# Substitutions in a nanobody against a WSC domain protein

A tryptophan near the C terminus of the target offers a broad aromatic surface to a binder. The target is a WSC domain-containing protein from the fungal family Nectriaceae, and the sequence shown may be just one domain of it.

Target sequence: MKISFVPLAFVAALAGFGEARNCTPKLDHCGHFLLDIGKYYSTISDELTRATKATCFKKSQINDALFSCGPNGTIKFKKYCKNGCQVGAMGKHDYCWT

Starting nanobody (VHH): EVQLVESGGGLVQAGGSLRLSCAASGSISNAKYIGWYRQAPGKQRVVVASIASGRPPKYSNSVKGRFTISRDNAKNTVYLQMNSLKPEDTAVYYCWLLFRPGDEYWGQGTQVTVSS

Computed backbone of the complex, before any changes:
């Protein structure tokens, strides 16, 4: 817990992390990866609500959902990863653990 | 900018143990994702263990219960404890770190050979 606060405090000087980057079109991304790269919480919540009709989501549902990335940072829900979602190597899809 | 050097590989009998280390030339405390991949001869490089920051470790089914990934931020080192080794675990093992999009690092790999 303290480590996350310390990076936040000093990462403010590294505004590059906070540049709110869009996802990469045509790649699949884990929810937790999207949260790391930008302001995706509300976008994920809205898309999960649209796709599943639920209005409330556990942290694990958000983190371990897999989305396809479209133009301009848009996302579309693909599935929940019941065994967790793995971030792939750079330039590769993220994917569900089997 | 960051260099990763794996060590601890070698030849071991089935049922034995090895501990792999991945020493980083810089701080790993801000790495968002760490992992160990392996590549058996003629196969694709696949993830066997990983940690996303703030989340519990994950393992492939073939190694779950036998391998343990860990990190020591004070020593800038990532570990893979490999127990109950099987000949199927024979591969080159690679350390992987991702700090942010576009900021990915791989080690050179260390050979693990498990004899029956």
């Amino acid at each position: 817990m303290k480590i996350s606060f310390v990076p936040l405090a000093f990462v403010a000087a590294l505004a590059g992390f906070g540049e709110a980057r869009n996802c990469t079109p045509k790649l699949d991304h884990c929810g937790h990866f999207l949260l790391d790269i930008g302001k995706y919480y509300s976008t994920i919540s809205d898309e999960l609500t649209r796709a599943t009709k639920a209005t409330c989501f556990k942290k694990s549902q958000i983190n371990d959902a897999l989305f396809s990335c479209g133009p301009n940072g848009t996302i579309k829900f693909k599935k929940y990863c019941k065994n967790g979602c793995q971030v792939g190597a750079m330039g590769k899809h993220d994917y569900c653990w089997t | 900018e960051v260099q990763l050097v794996e060590s601890g590989g070698g030849l071991v009998q089935a049922g034995g143990s090895l501990r792999l280390s991945c020493a980083a030339s810089g701080s790993i405390s801000n790495a968002k994702y760490i992992g160990w991949y392996r590549q058996a001869p003629g196969k694709q490089r696949v993830v066997v263990a990983s940690i996303a920051s703030g989340r519990p470790p994950k393992y492939s089914n073939s190694v779950k219960g036998r391998f343990t990934i860990s990190r020591d931020n004070a020593k800038n080192t990532v570990y893979l404890q490999m127990n109950s080794l099987k000949p199927e675990d024979t591969a080159v093992y690679y350390c992987w770190l991702l700090f942010r999009p576009g900021d990915e690092y791989w080690g050179q790999g260390t050979q693990v050979t498990v004899s029956s």

Every structure and outcome here is computed, and none is measured in a laboratory. Residues are numbered sequentially along each chain, without an antibody numbering scheme.

That tryptophan, Trp97, belongs to a loop region that also holds Gln86, Val87 and Met90, while the target's helices supply His32, Phe33, Asp36 and Ile37. The starting nanobody reaches both regions, using its framework and all three complementarity-determining regions (CDRs). Each trial modifies the best design so far.

Trial 1. R55K replaces a CDR2 arginine that lies against target His32 and hydrogen-bonds to target Asn63. The variant is a far poorer predicted binder than the starting design, and it cannot be placed on the target with confidence. Since lysine keeps the charge, the flat shape or hydrogen-bonding geometry of arginine probably matters more here.

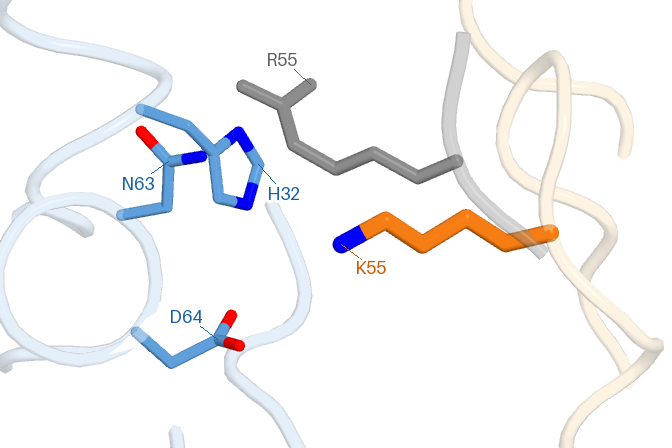
R55K near target His32, Asn63 and Asp64, with the old side chain gray, the new one orange and target residues blue. These views use one predicted model apiece and draw its polar contacts as dashes; the discussion ignores those that don't recur across predictions.

Trial 2. A31V+A52Q+G102R alters each CDR. Binder Ala31 has no stable contact, while Ala52 and Gly102 only graze target His32 and Met90, respectively. The combination is computed to be favorable and is carried forward. Gln52 rests against target Gln86 and hydrogen-bonds to it and to the backbone of Cys85 and Val87, whereas Val31 and Arg102 find no regular partner. Elsewhere, binder Lys32 gains a salt bridge to target Asp36, and binder Trp96 meets target Ala89. The binder gives up hydrogen bonds from Tyr33 to target His32 and from Asn61 to target Thr98, along with Val47's packing against target Gln86. An amide pairing with exposed loop backbone is a plausible source of the gain, although this trial does not isolate it.

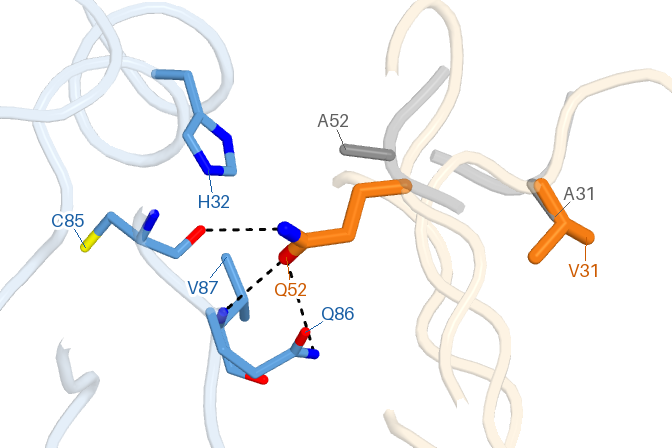
A52Q and A31V, with target His32, Cys85, Gln86 and Val87.

Trial 3. Y33P+K58P puts proline into CDR1 and CDR2. Binder Tyr33 contacts target His32, Phe33 and Val87 and hydrogen-bonds to Asp36. Binder Lys58 lies along target Trp97 and bonds to the backbone of Asn83. The pair is predicted to weaken binding greatly, and no reliable complex emerges. Proline removes a backbone NH and restricts the chain, so either substitution could distort the binding surface.

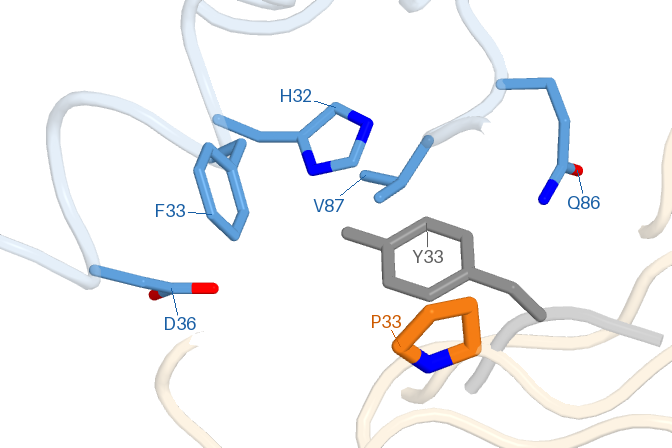
Y33P, with target His32, Phe33, Asp36, Gln86 and Val87.

Trial 4. W96Y changes the aromatic residue at the base of CDR3, which sits against target Ala89. The substitution is predicted to be severely damaging. The binding mode becomes uncertain, perhaps because tyrosine cannot cover the small residues of this target loop as the broader indole does.

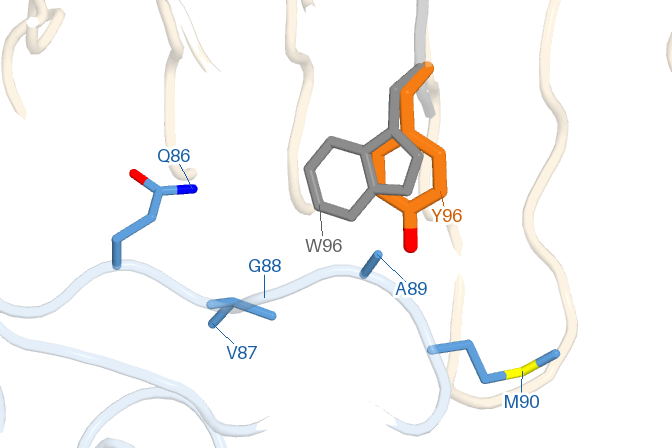
W96Y laid onto the earlier design's pose, beside target Gln86 through Met90.

Trial 5. R55Q+R100H+E104N replaces charged residues in CDR2 and CDR3. Binder Arg55 touches target His32 and forms a salt bridge with Asp64, binder Arg100 pairs with target Asp36, and binder Glu104 lies against target Met90 and bonds to its backbone. This variant underperforms the best design so far in silico. Gln55 hydrogen-bonds to target His32 and Asn104 keeps the Met90 contacts, but His100 only brushes the target. Among other shifts, binder Ser53 gains a bond to target Asp36 and binder Lys58 loses its bond to target Asn83. The lost salt bridges may outweigh the new neutral contacts.

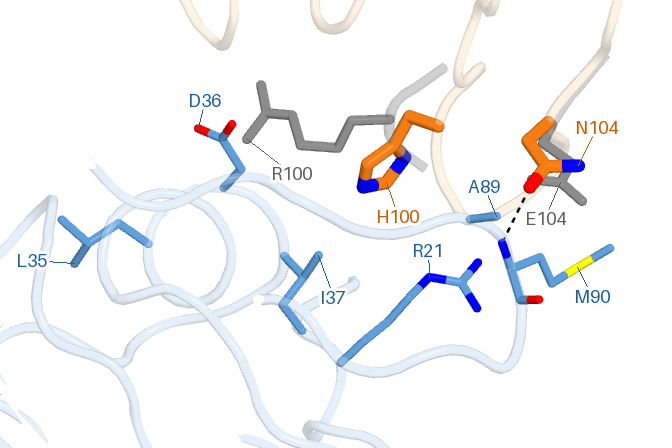
E104N and R100H, with target Arg21, Asp36, Ile37, Ala89 and Met90.

Trial 6. P57I+D103E changes CDR2 Pro57, which has no stable contact, and CDR3 Asp103, which skims target Met90. The result is a better predicted binder, and both substitutions are kept. Ile57 and Glu103 engage the target no more than their predecessors, so the contacts do not explain the gain.

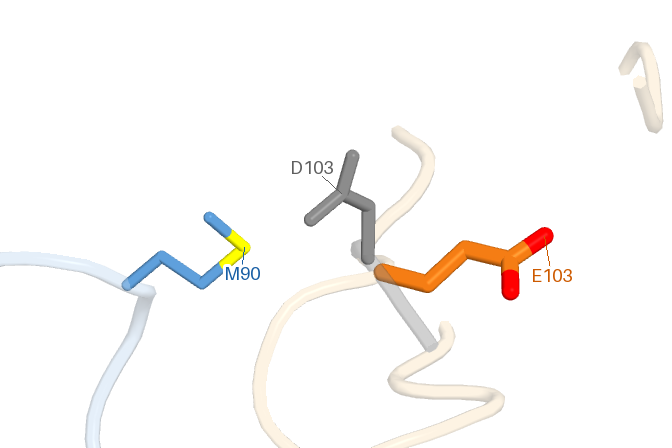
D103E beside target Met90.

Trial 7. R100G+E103K alters CDR3, where Arg100 now has no consistent partner and Glu103 only grazes target Met90. The pair is predicted to be tolerated, with essentially no change, and is not adopted. Gly100 stays out of contact and Lys103 remains marginal, suggesting that neither original charge is essential.

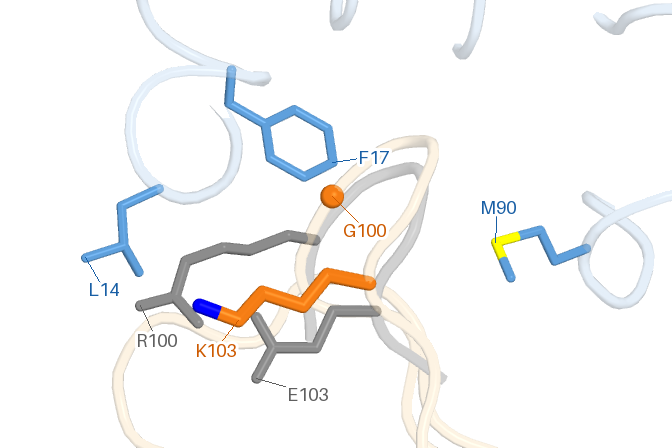
E103K and R100G, with target Leu14, Phe17 and Met90.

Trial 8. R55Y+R100I replaces binder Arg55, which contacts target His32 and Asp64, and the unengaged Arg100. In silico the variant performs about as well as the best design so far, which is retained. Tyr55 lies against target His32 and Asn63 and hydrogen-bonds to the latter, while Ile100 meets target Phe33 and Asp36. Binder Pro101 and Arg102 add packing with target Arg21 and Met90, respectively. A flat, polar ring may stand in for arginine better than lysine does, although Ile100 could be offsetting a loss.

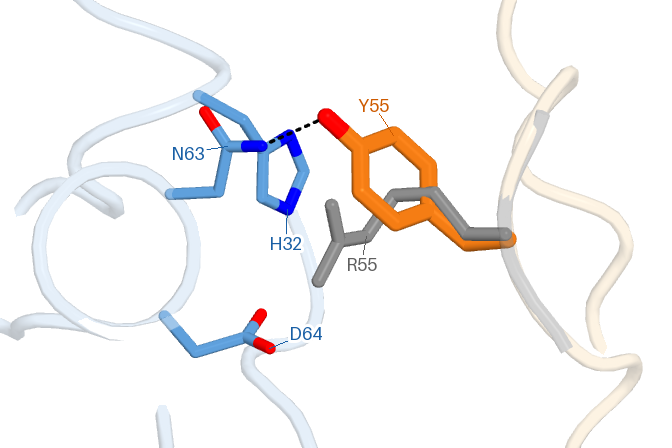
R55Y, with target His32, Asn63 and Asp64.

Trial 9. S50N enlarges a CDR2 serine that hydrogen-bonds to target Gln86. It is computed to be highly unfavorable. Asn50 makes only glancing contact with target Gln86, Val87 and Trp97, and nearby binder Gln52 loses its bond to the backbone of target Cys85. The larger amide probably fits poorly where a short hydroxyl sat, and disturbs its neighbor as well.

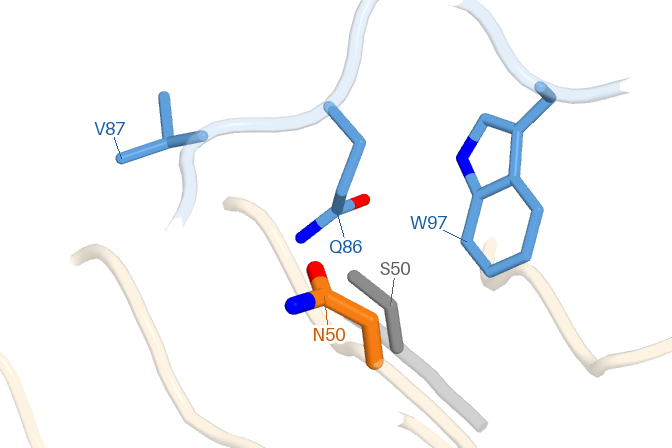
S50N, with target Gln86, Val87 and Trp97.

Trial 10. Y59P+E104L changes CDR2 Tyr59, at the edge of target Trp97, and CDR3 Glu104, which contacts target Met90 and bonds to its backbone. Binding is predicted to weaken sharply, and the model settles on no dependable arrangement. Leucine's side chain cannot accept a hydrogen bond, and proline may disrupt the strand beside binder Lys58, so either could be responsible.

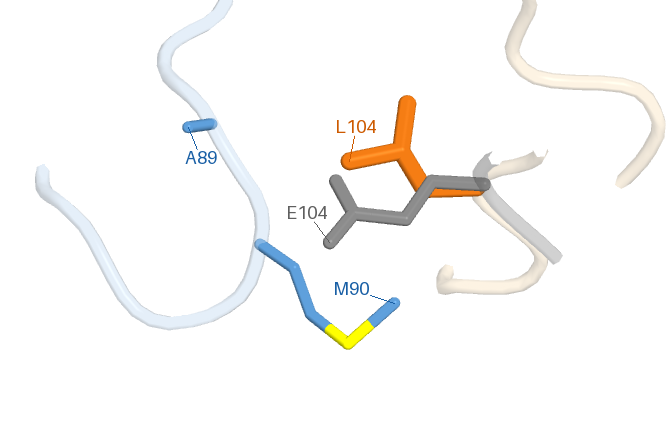
E104L, with target Ala89 and Met90.

Trial 11. Y33W+R55K+P101K changes residues facing the target's helices. Binder Tyr33 contacts target Phe33, Asp36 and Val87, binder Arg55 contacts target His32 and Asp64, and CDR3 Pro101 nestles against target Phe33 and Ile37. The variant is a much poorer predicted binder, with no trustworthy placement. R55K was already costly alone, and extra bulk at binder position 33 or a charge against the nonpolar patch may add to the penalty.

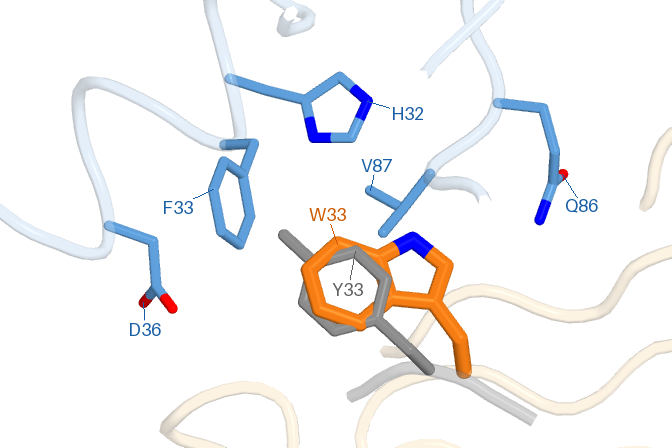
Y33W, with target His32, Phe33, Asp36, Gln86 and Val87.

Trial 12. S50R+L98Q+P101Y replaces the serine bonded to target Gln86, the proline against target Phe33 and Ile37, and CDR3 Leu98, which lightly touches target Phe33, Val87 and Met90. Together they are predicted to be very damaging, leaving the complex too uncertain to read. Given trial 9, a long arginine at position 50 is a likely cause, though the other substitutions may contribute.

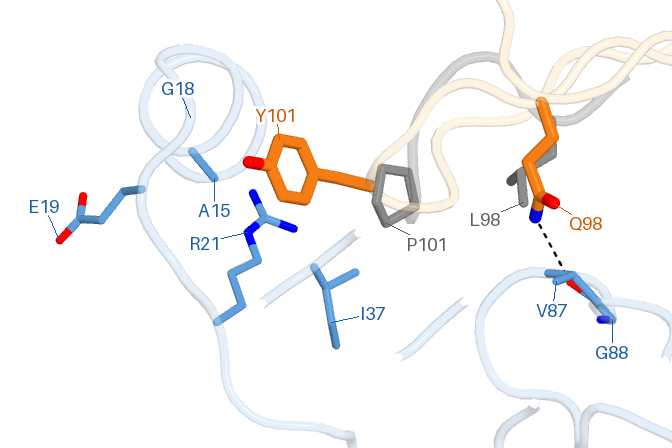
P101Y and L98Q, with target residues including Arg21, Ile37, Val87 and Gly88.

Trial 13. Q52N removes one methylene from the CDR2 glutamine that bonds to target Gln86 and the backbone of Cys85 and Val87. The variant underperforms by a wide margin in silico. Asn52 loses those bonds and scarcely reaches target Gln86. The amide group is the same, so reach appears decisive, which also fits the minimal contact made by the original alanine.

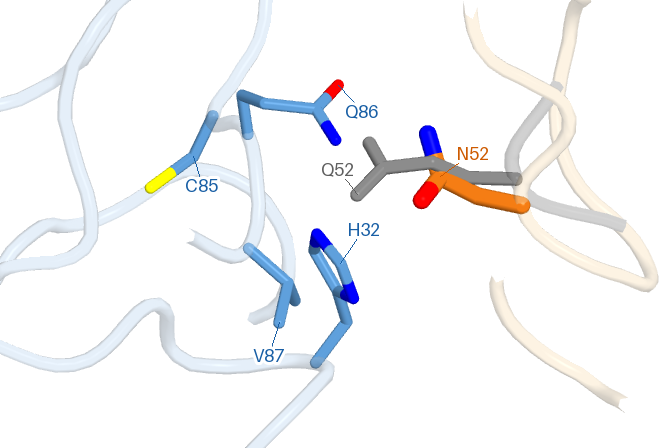
Q52N, with target His32, Cys85, Gln86 and Val87.

Trial 14. Y59V+L98I introduces β-branched residues at two lightly engaged positions: binder Tyr59 borders target Trp97, and binder Leu98 borders target Phe33, Val87 and Met90. The pair is computed to be unfavorable. Val59 still grazes target Trp97, Ile98 skims target Val87 and Gly88, and binder Trp96 gains packing with target Val87. These small shifts offer no clear explanation.

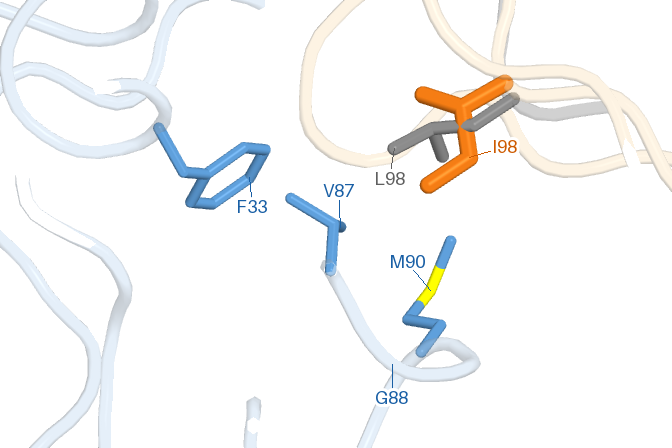
L98I, with target Phe33, Val87, Gly88 and Met90.

Trial 15. K58V+L98D+P101Y changes binder Lys58, which contacts target Asn83 and Trp97, together with the peripheral Leu98 and the proline against target Phe33 and Ile37. The combination is predicted to weaken binding substantially. Val58 keeps the Trp97 contact but loses the Asn83 bond, Asp98 has no stable partner, and binder Gln52 loses its bond to target Gln86. Tyr101 retains the proline's contacts, reaches target Arg21 and hydrogen-bonds to target Thr24. These additions may be outweighed by the lost bonds and by the cost of a carboxylate near nonpolar residues.

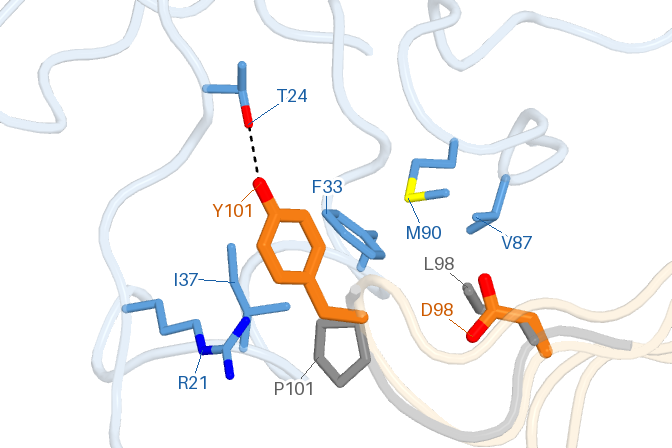
P101Y and L98D, with target Arg21, Thr24, Phe33, Ile37, Val87 and Met90.

Trial 16. W96Y+R100K alters CDR3, where Trp96 now covers target Gly88 and Ala89 and Arg100 has no lasting contact. A far poorer predicted binder results, with its position on the target unresolved. W96Y had a similar effect alone, and position 100 varied without net loss in trials 7 and 8, so the missing indole is the likelier cause.

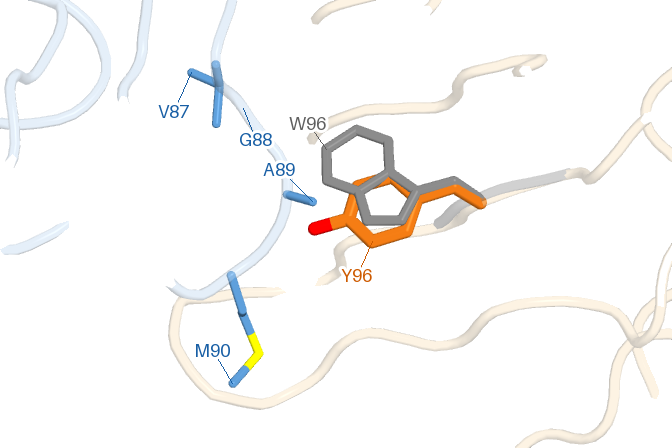
W96Y superimposed on the earlier design's pose, with target Val87, Gly88, Ala89 and Met90.

Trial 17. Y33V replaces the CDR1 tyrosine that lies against target Phe33 and Val87 and hydrogen-bonds to Asp36. The substitution is predicted to be advantageous and is kept. Val33 only brushes target Gln86 and Val87, while binder Arg55 trades its salt bridge with target Asp64 for packing against Asn63. The contacts alone do not explain the gain. A compact side chain may let the surfaces settle together without proline's backbone constraint, although proline and tryptophan were tried here only alongside other substitutions.

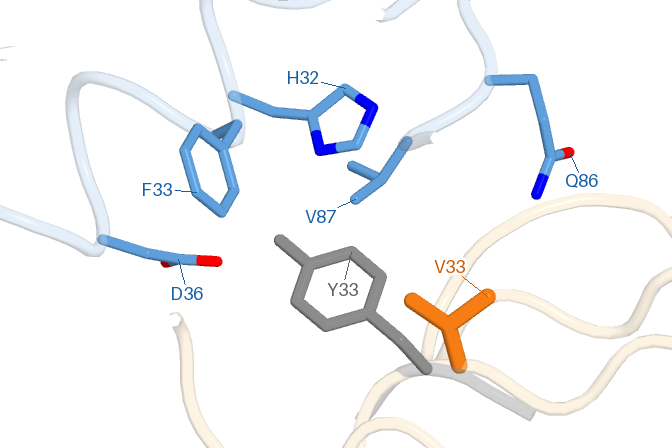
Y33V, with target His32, Phe33, Asp36, Gln86 and Val87.

The best design overall carries A31V+Y33V+A52Q+P57I+G102R+D103E. It is a far better predicted binder than the starting nanobody, and its interface is modelled with confidence.

Final sequence: EVQLVESGGGLVQAGGSLRLSCAASGSISNVKVIGWYRQAPGKQRVVVASIQSGRPIKYSNSVKGRFTISRDNAKNTVYLQMNSLKPEDTAVYYCWLLFRPREEYWGQGTQVTVSS

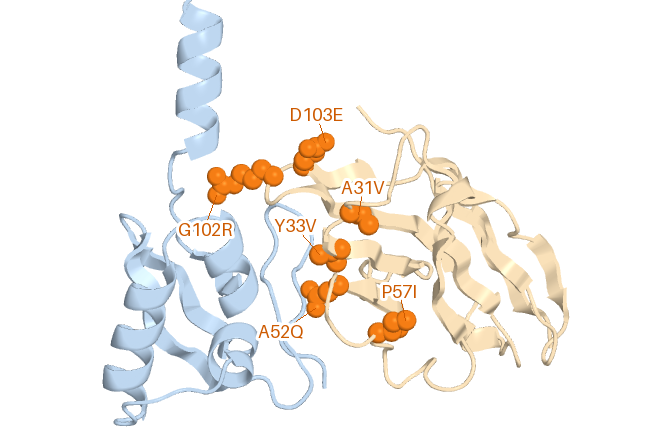
The final complex, with the target pale blue, the binder pale orange and side chains that differ from the start as orange spheres.

The predictions favor a binder that closely matches the target loop from Cys85 to Met90. Single substitutions support a small hydroxyl at binder position 50 for target Gln86, a glutamine at 52 long enough to reach the loop backbone, and a tryptophan at 96 over target Gly88 and Ala89. In the final model, binder Glu104 bonds to the backbone of target Met90, and binder Arg102 lies against that methionine while bonding to target Thr24. Binder Val47 and Lys58 cover target Trp97, with the lysine also bonding to the backbone of Asn83.

Facing the target's helices, the predictions favor arginine, or possibly tyrosine, at binder position 55 against target His32, and valine over tyrosine at binder position 33. Binder Lys32 pairs with target Asp36 and binder Pro101 covers target Phe33 and Ile37, though neither is tested alone. Binder positions 100 and 103 appear permissive.

The clearest changes to avoid, by these predictions, are the seemingly conservative S50N, Q52N, R55K and W96Y. Prolines at binder positions 33, 58 and 59 and replacements for Leu98 are also suspect, although that evidence comes only from combined substitutions.